A binder for this DUF2958 family protein from Halanaerobium faces a problem of mixed chemistry. The site combines aromatic and aliphatic side chains with acidic groups and loop backbone, so covering its nonpolar surface risks taking water away from polar atoms without offering them new partners. The starting design is a helical minibinder of 92 residues. All structures and outcomes described here come from computation, and none has been measured.

Target: MKLLTKEIEKKLPAIEEAKNSENCIVQVKYFHPLSSWTWYVAGYTDDHFWGLVDGDFLETGLISLEELKSVKLLGLGVERDLHFEPKPMSEVRKEIQKTRR

Starting binder: MSERERNVRAVAREAAERAEAYEGGDVQAARLAIGQLYIRVFFSGRNHPELDDFNRVALESHQRLDDVSDDPADFRAVALERAAEMRRLLGQ

Backbone model:
């Protein structure tokens, strides 16, 4: 599955623009089918995304596209959630925090 | 020590322990279980320079375990080699 398409790239502001927004929009959700880790992407510059990472910790950070492409578990790679609808990062964080309690 | 470093070290130790406990059998189950732990070390250490060695060794170890054959002896040899590298970082 292709993680970054031209359509997605057009929707993503530069990382600094996304980081400086009080209510940046998560445009894309990446997940691995054999992992609990999820990446909620709001910005893109060069080979890096920036967004909310739901893993051992819930936090924002840089996300390498090449590193996401390199993750394999039993031959399965990271996938893009094709049913995810863009929404403010604050709402994504609120939804995640309800389930992590 | 930070809560993040404490967590990364705990997951790294568990990965080494799972690898060391493997004596044969279902390679794919072991590959999944150990691989999931290395992925946690790698991404938990991402963006944290004090954890760069854990990040690098975890990614290398994951790639090696993904690449090794399904032969239990071949898998075990790689799993033990990578556990030893993780033990070195843990000071064990």
């Amino acid at each position: 599955m292709k993680l970054l398409t031209k359509e997605i790239e057009k929707k993503l502001p530069a990382i600094e623009e996304a980081k400086n927004s009080e209510n940046c929009i998560v445009q894309v959700k990446y997940f691995h089918p054999l992992s609990s880790w999820t990446w909620y992407v709001a910005g893109y510059t060069d080979d890096h995304f920036w967004g909310l990472v739901d893993g051992d910790f819930l936090e924002t950070g840089l996300i390498s596209l090449e590193e996401l492409k390199s993750v394999k578990l039993l031959g399965l790679g990271v996938e893009r959630d094709l049913h995810f609808e863009p929404k403010p990062m604050s709402e994504v964080r609120k939804e995640i925090q309800k389930t992590r309690r | 020590m930070s809560e993040r470093e404490r967590n990364v070290r705990a997951v790294a130790r568990e990965a080494a322990e799972r690898a060391e406990a493997y004596e044969g059998g279902d390679v794919q189950a072991a590959r999944l279980a150990i691989g999931q732990l290395y992925i946690r070390v790698f991404f938990s250490g991402r963006n944290h320079p004090e954890l760069d060695d854990f990040n690098r060794v975890a990614l290398e170890s994951h790639q090696r375990l993904d690449d090794v054959s399904d032969d239990p002896a071949d898998f075990r040899a790689v799993a033990l080699e990578r556990a030893a590298e993780m033990r070195r970082l843990l000071g064990q």

The binder's second helix lies across the target's W37, W39 and the stretch from E67 to L74, while its first helix meets the target's D56, F57 and E59. Each design applies swaps to the running best, initially the starting binder, and is compared with it. Swapped residues always belong to the binder.

## Design 1: R31→Y

R31, in the second helix, rests against the target's L74. With tyrosine here, the modelled interaction gets much weaker. The ring meets the target's L73 and L74 and hydrogen bonds to the K72 backbone, but binder H62 loses the target's L73 and binder R40 stops lying against its D56. A rigid ring may disturb neighbours that flexible arginine accommodates.

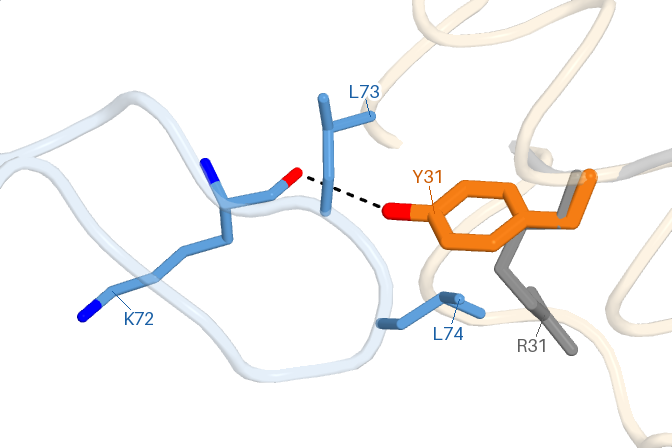
R31→Y beside the target's K72, L73 and L74, with the old side chain gray, the new one orange and target residues blue. In every panel, a dashed line is a polar contact in that particular model; a bond that most other predictions lack is treated as absent in the text.

## Design 2: S44→I/G91→A

S44, in the second helix, hydrogen bonds to the target's D56, while G91, near the binder's end, has no lasting contact. The pair weakens the modelled interaction greatly. A91 remains uninvolved, and I44 presses on the target's D56 and F57 without the hydrogen bond. Crowding a carboxylate with hydrocarbon is the likely cost, though neither swap is tried alone.

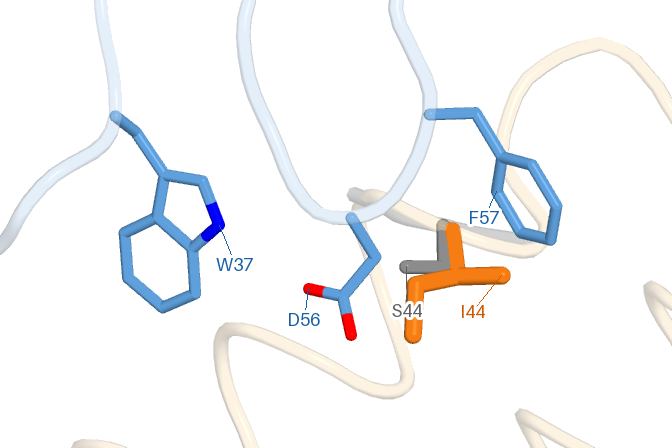
S44→I with the target's W37, D56 and F57.

## Design 3: L80→Q

L80 sits in the fourth helix, with no regular target partner. The modelled interaction is essentially unchanged, and the swap is not kept. Glutamine finds no partner either, as expected away from the interface.

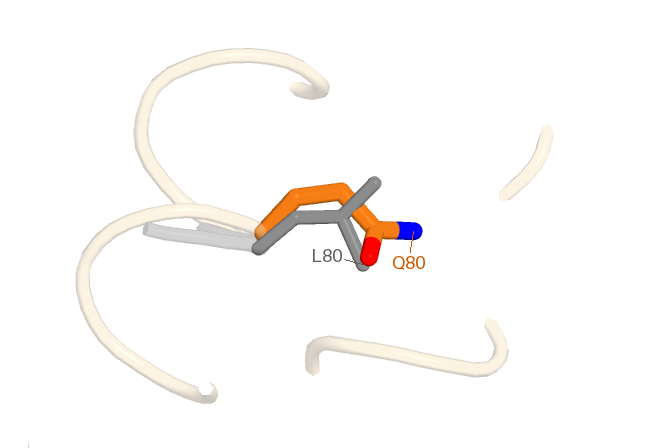
L80→Q, with no target residue near enough to draw.

## Design 4: N55→Q

N55, in the third helix, makes no consistent contact with the target. Glutamine makes the modelled interaction stronger, and this becomes the running best. Its extra methylene apparently lets the amide reach the target's E67, to which it hydrogen bonds. Binder F42 also gains the target's V71, F43 its E67 and D66 its L74 backbone, although the binder's Q28 and S44 lose contacts. The benefit may lie partly in this wider adjustment.

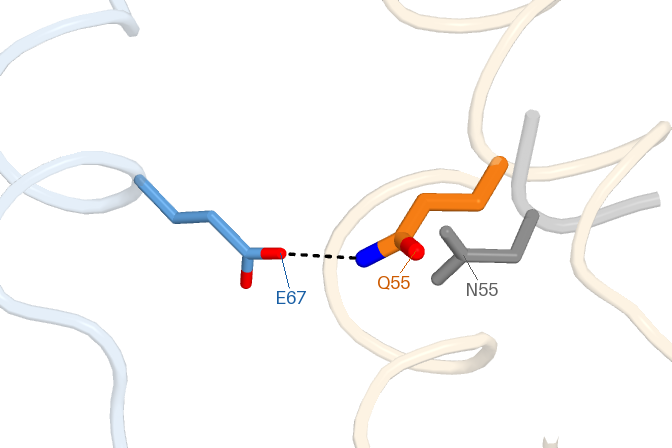
N55→Q and the target's E67.

## Design 5: R31→N/R46→N

R31 leans on the target's L74, and R46, in the loop after the second helix, bonds to the target's H48 and forms a salt bridge with its E67. A weaker modelled interaction follows. N31 retains L74, while N46 trades both partners for the target's L62 backbone. Losing a positive charge beside an acidic surface is a plausible cause, but the swaps cannot be separated.

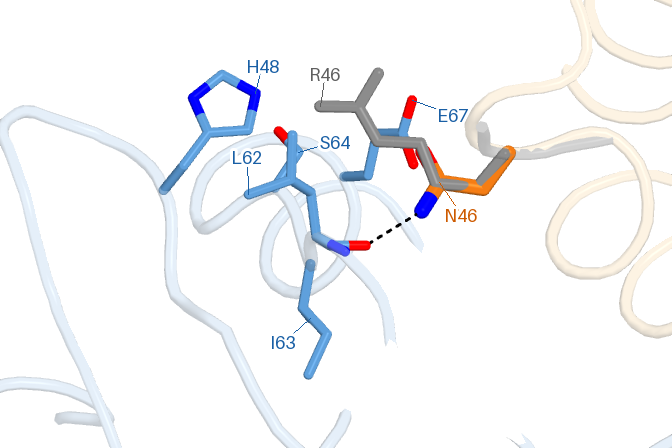
R46→N among the target's H48, L62, I63, S64 and E67.

## Design 6: F43→L

F43, in the second helix, nestles among the target's W37, W39, E67, L68 and V71. The modelled interaction gets weaker. Leucine keeps the tryptophans and V71 but falls short of E67 and L68, suggesting that this hollow needs the reach of a ring as well as hydrophobicity.

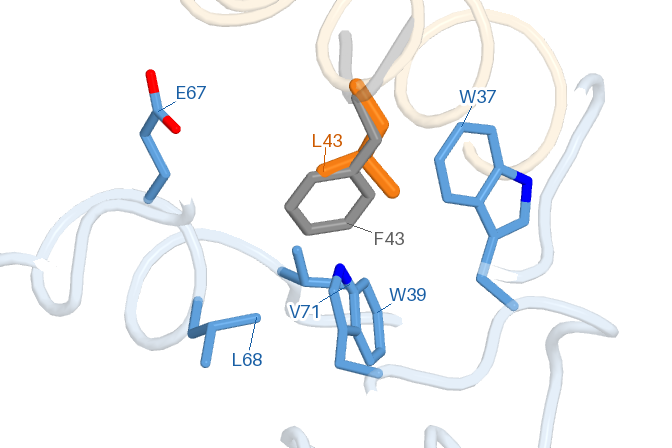
F43→L amid the target's W37, W39, E67, L68 and V71.

## Design 7: L59→I

L59, in the third helix, only grazes the target's S70. The isomer leaves the modelled interaction much as it was and is not adopted. I59 brushes the target's V71 instead, and so light a contact seems indifferent to branching.

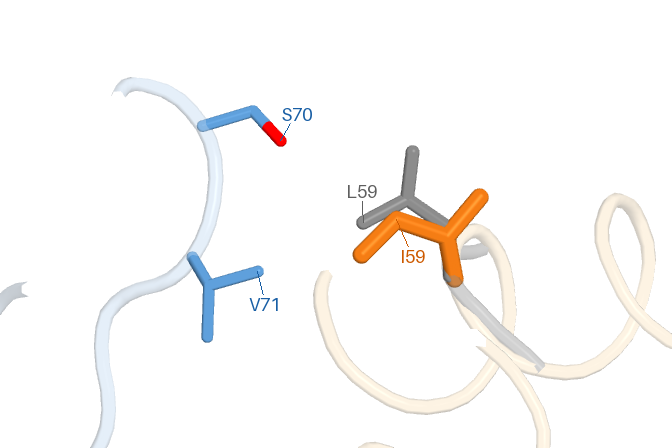
L59→I near the target's S70 and V71.

## Design 8: Q36→V

Q36, in the second helix, hydrogen bonds to the backbone of the target's L34. Valine weakens the modelled interaction. It only skims the target's L34 and L73, and its short nonpolar side chain cannot replace the bond, which probably explains the loss.

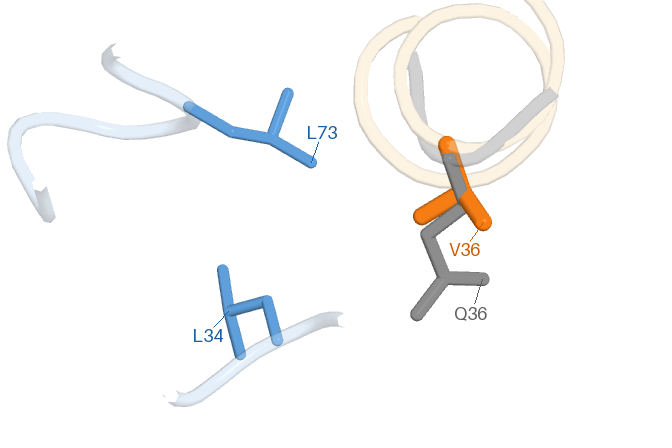
Q36→V beside the target's L34 and L73.

## Design 9: I39→F

I39, also in the second helix, lies against the target's V71 and L73. Little changes in the strength of the modelled interaction, so isoleucine stays. The ring additionally reaches the target's H32, S35, W37 and W39, but binder L32 loses the target's L73 and binder D66 its bond to the L74 backbone. The gains and losses may cancel.

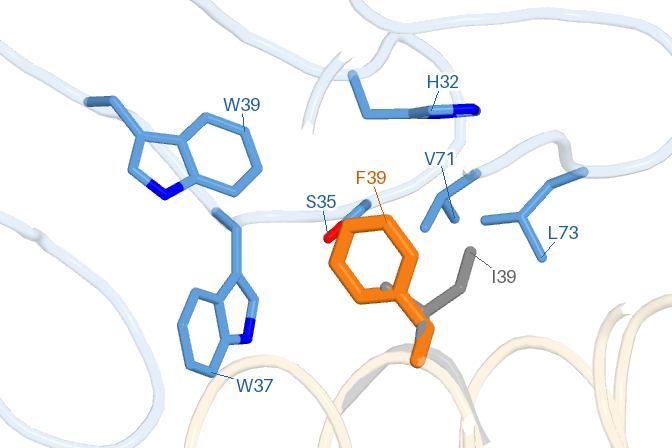
I39→F with the target's H32, S35, W37, W39, V71 and L73.

## Design 10: H62→N

H62, in the third helix, touches the target's K72 and L73 and hydrogen bonds to the K72 backbone. The modelled interaction gets stronger, and the swap joins the running best. Asparagine keeps the bond with less bulk. Binder I39 gains the target's H32, R46 gains its V53 and S44 regains D56, although the binder's F43 and Q55 let go of the target's E67. Removing the ring perhaps lets the binder settle more comfortably.

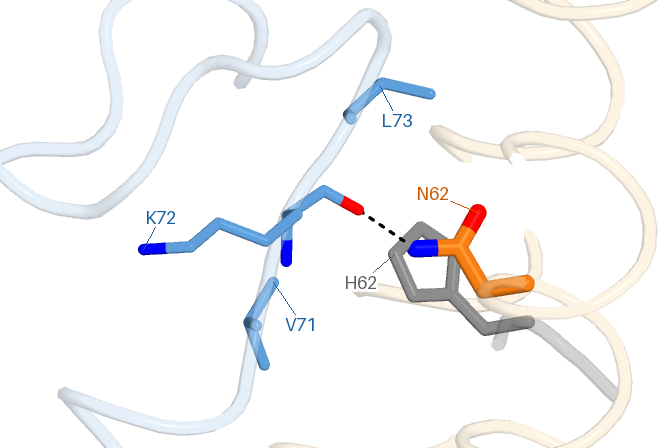
H62→N next to the target's V71, K72 and L73.

## Design 11: N47→V

N47, in the loop after the second helix, hydrogen bonds to the target's L62 backbone. Here the modelled interaction weakens. Valine holds no lasting contact, and binder F43 slips from the target's L68. The amide probably helps anchor this loop.

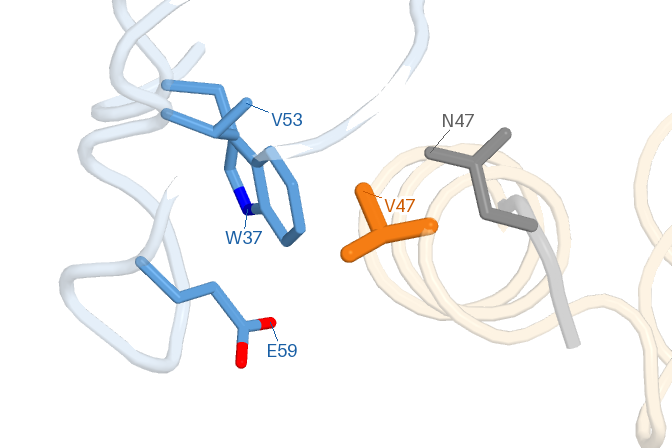
N47→V, with the old binder laid onto the new pose, near the target's W37, V53 and E59.

## Design 12: R46→Y

In the running best, R46 lies on the target's V53 and forms a salt bridge with its E59. Tyrosine brings a far weaker modelled interaction. It hydrogen bonds to the target's H48 and meets its L62, S64 and E67, but the salt bridge disappears, as does binder S44's bond to the target's D56. As in design 5, neutral contacts seem a poor substitute for charge.

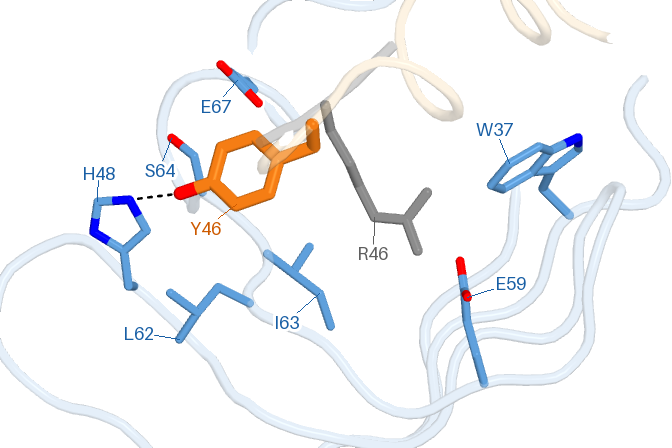
R46→Y with the target's W37, H48, E59, L62, I63, S64 and E67.

## Design 13: H48→R/N62→L

The binder's own H48, a loop residue, has no regular target partner, while N62 bonds to the target's K72 backbone. Together the swaps strengthen the modelled interaction, and both are carried forward. R48 still has no lasting contact, and L62 merely brushes the target's V71, K72 and L73. Binder I39 gains the target's S35, and Q55 recovers its E67. The K72 bond thus appears dispensable, but the contacts do not clearly explain the gain or assign it to either swap.

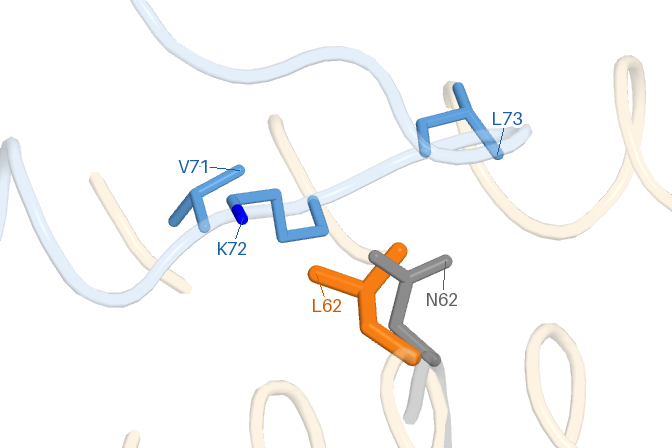
N62→L beside the target's V71, K72 and L73.

## Design 14: V11→T/L32→Y

V11, in the first helix, grazes the target's D56, and L32, in the second, sits against its L34, L73 and L74. The modelled interaction holds about level, and neither swap is retained. T11 stays marginal, while Y32 keeps L34 and L74 but gives up L73. Binder D66 gains contact with the target's L74, perhaps compensating.

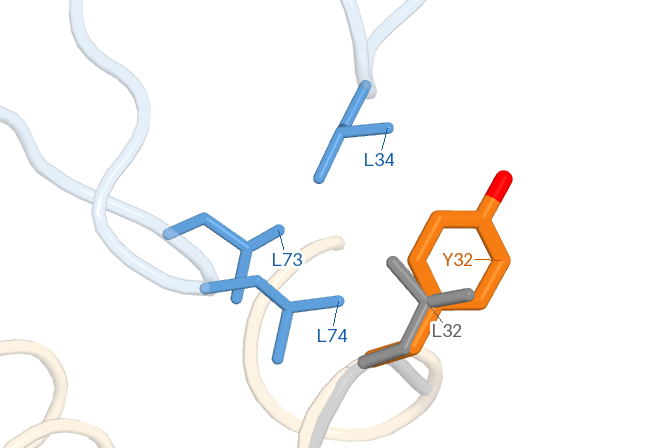
L32→Y among the target's L34, L73 and L74.

## Design 15: F42→K/F43→M

In the second helix, F42 covers the target's E67 and V71, and F43 occupies the hollow by its tryptophans. The result is a weaker modelled interaction. K42 forms a salt bridge with E67 but leaves V71, and binder Q55 loses its bond to E67. M43, like leucine earlier, misses the target's E67 and L68. The new charge pair apparently cannot repay the combined losses.

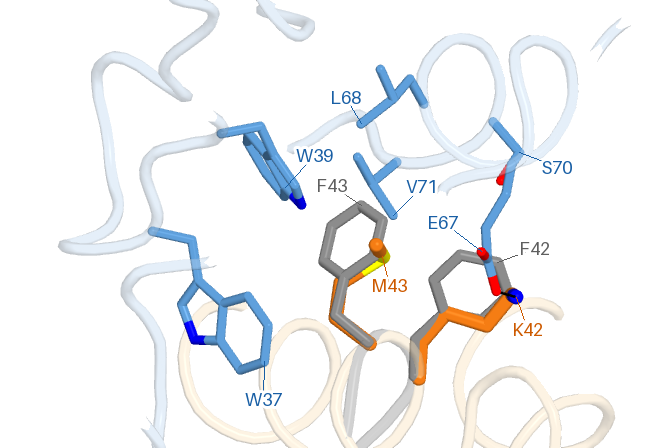
F42→K/F43→M with the target's W37, W39, E67, L68, S70 and V71.

## Design 16: F43→Q

F43 spans the target's W37, W39, E67, L68 and V71. With glutamine, the modelled interaction becomes much weaker. Q43 retains only the tryptophans, hydrogen bonding to W39, and binder I39 loses the target's H32 and S35. A polar amide probably leaves this largely nonpolar hollow poorly filled, and the drop is larger than that for leucine.

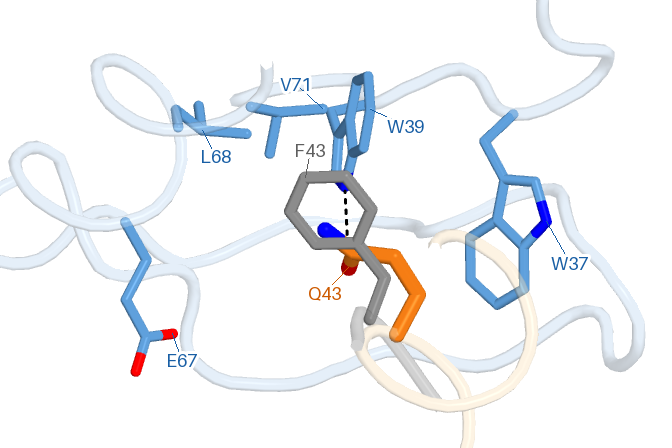
F43→Q amid the target's W37, W39, E67, L68 and V71.

## Design 17: E3→V

E3, in the first helix, lies against the target's F57. Valine makes no appreciable difference to the modelled interaction and is not kept. It touches the same ring, suggesting that this contact does not depend on charge.

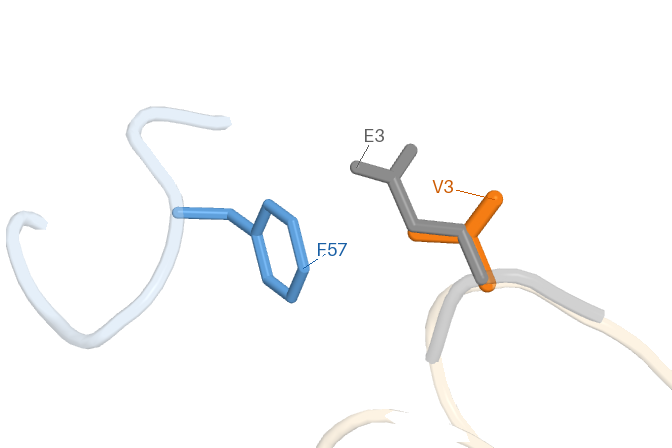
E3→V and the target's F57.

## Design 18: Q36→W/R40→F

Q36 bonds to the target's L34 backbone, and R40, a turn further along, forms a salt bridge with its D56. The modelled interaction gets weaker. W36 only grazes the target's L34 and L73, F40 meets D56 without balancing its charge, and binder S44 loses its bond to D56. Stripping away polar partners is the likely cause, though each swap's share is unknown.

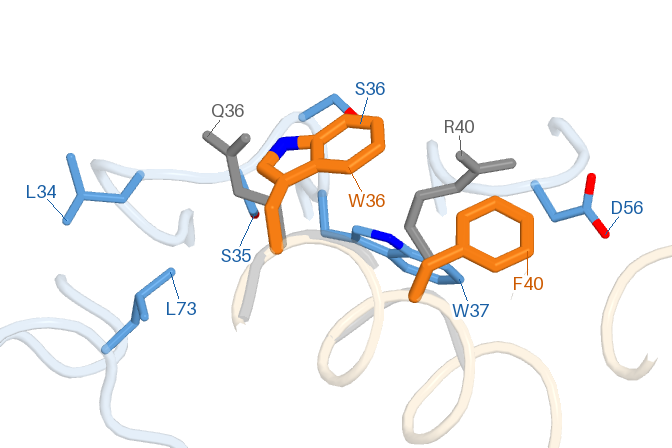
Q36→W/R40→F with the target's L34, S35, S36, W37, D56 and L73.

## What the target asks of a binder

The best overall is design 13, which differs from the start by H48→R/N55→Q/H62→L. Its modelled interaction is much stronger than the starting binder's, and its interface is predicted with confidence.

Final binder: MSERERNVRAVAREAAERAEAYEGGDVQAARLAIGQLYIRVFFSGRNRPELDDFQRVALESLQRLDDVSDDPADFRAVALERAAEMRRLLGQ

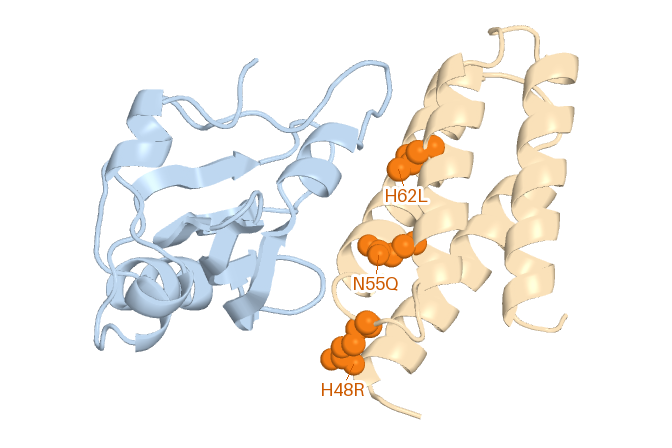
The final complex, with the target pale blue, the binder pale orange and side chains that differ from the start as orange spheres.

The predictions favor a nonpolar centre built on binder F43, whose ring reaches from the target's W37 and W39 to L68. Binder L32, I39 and F42 extend this cover over the target's L34, V71 and L73, and larger rings at 32 and 39 are tolerated without predicted benefit.

Around that centre, they favor matched polar groups: binder R40 and S44 at the target's D56, R46 near its E59 or E67, and the amides of Q36, N47 and Q55 reaching its L34 backbone, L62 backbone and E67, respectively. Binder R4 and N7 also meet the target's E59 and D56, but are never varied. At binder position 62, asparagine fares better than histidine, and leucine paired with R48 better still.

The models argue against smaller or polar residues at binder position 43, tyrosine at 31 or 46, and hydrocarbon in place of the polar groups at 36, 40, 44 and 47, although the evidence for 40 and 44 comes only from paired swaps. Added contact is not predicted to help when it costs the target's acids or backbone their partners.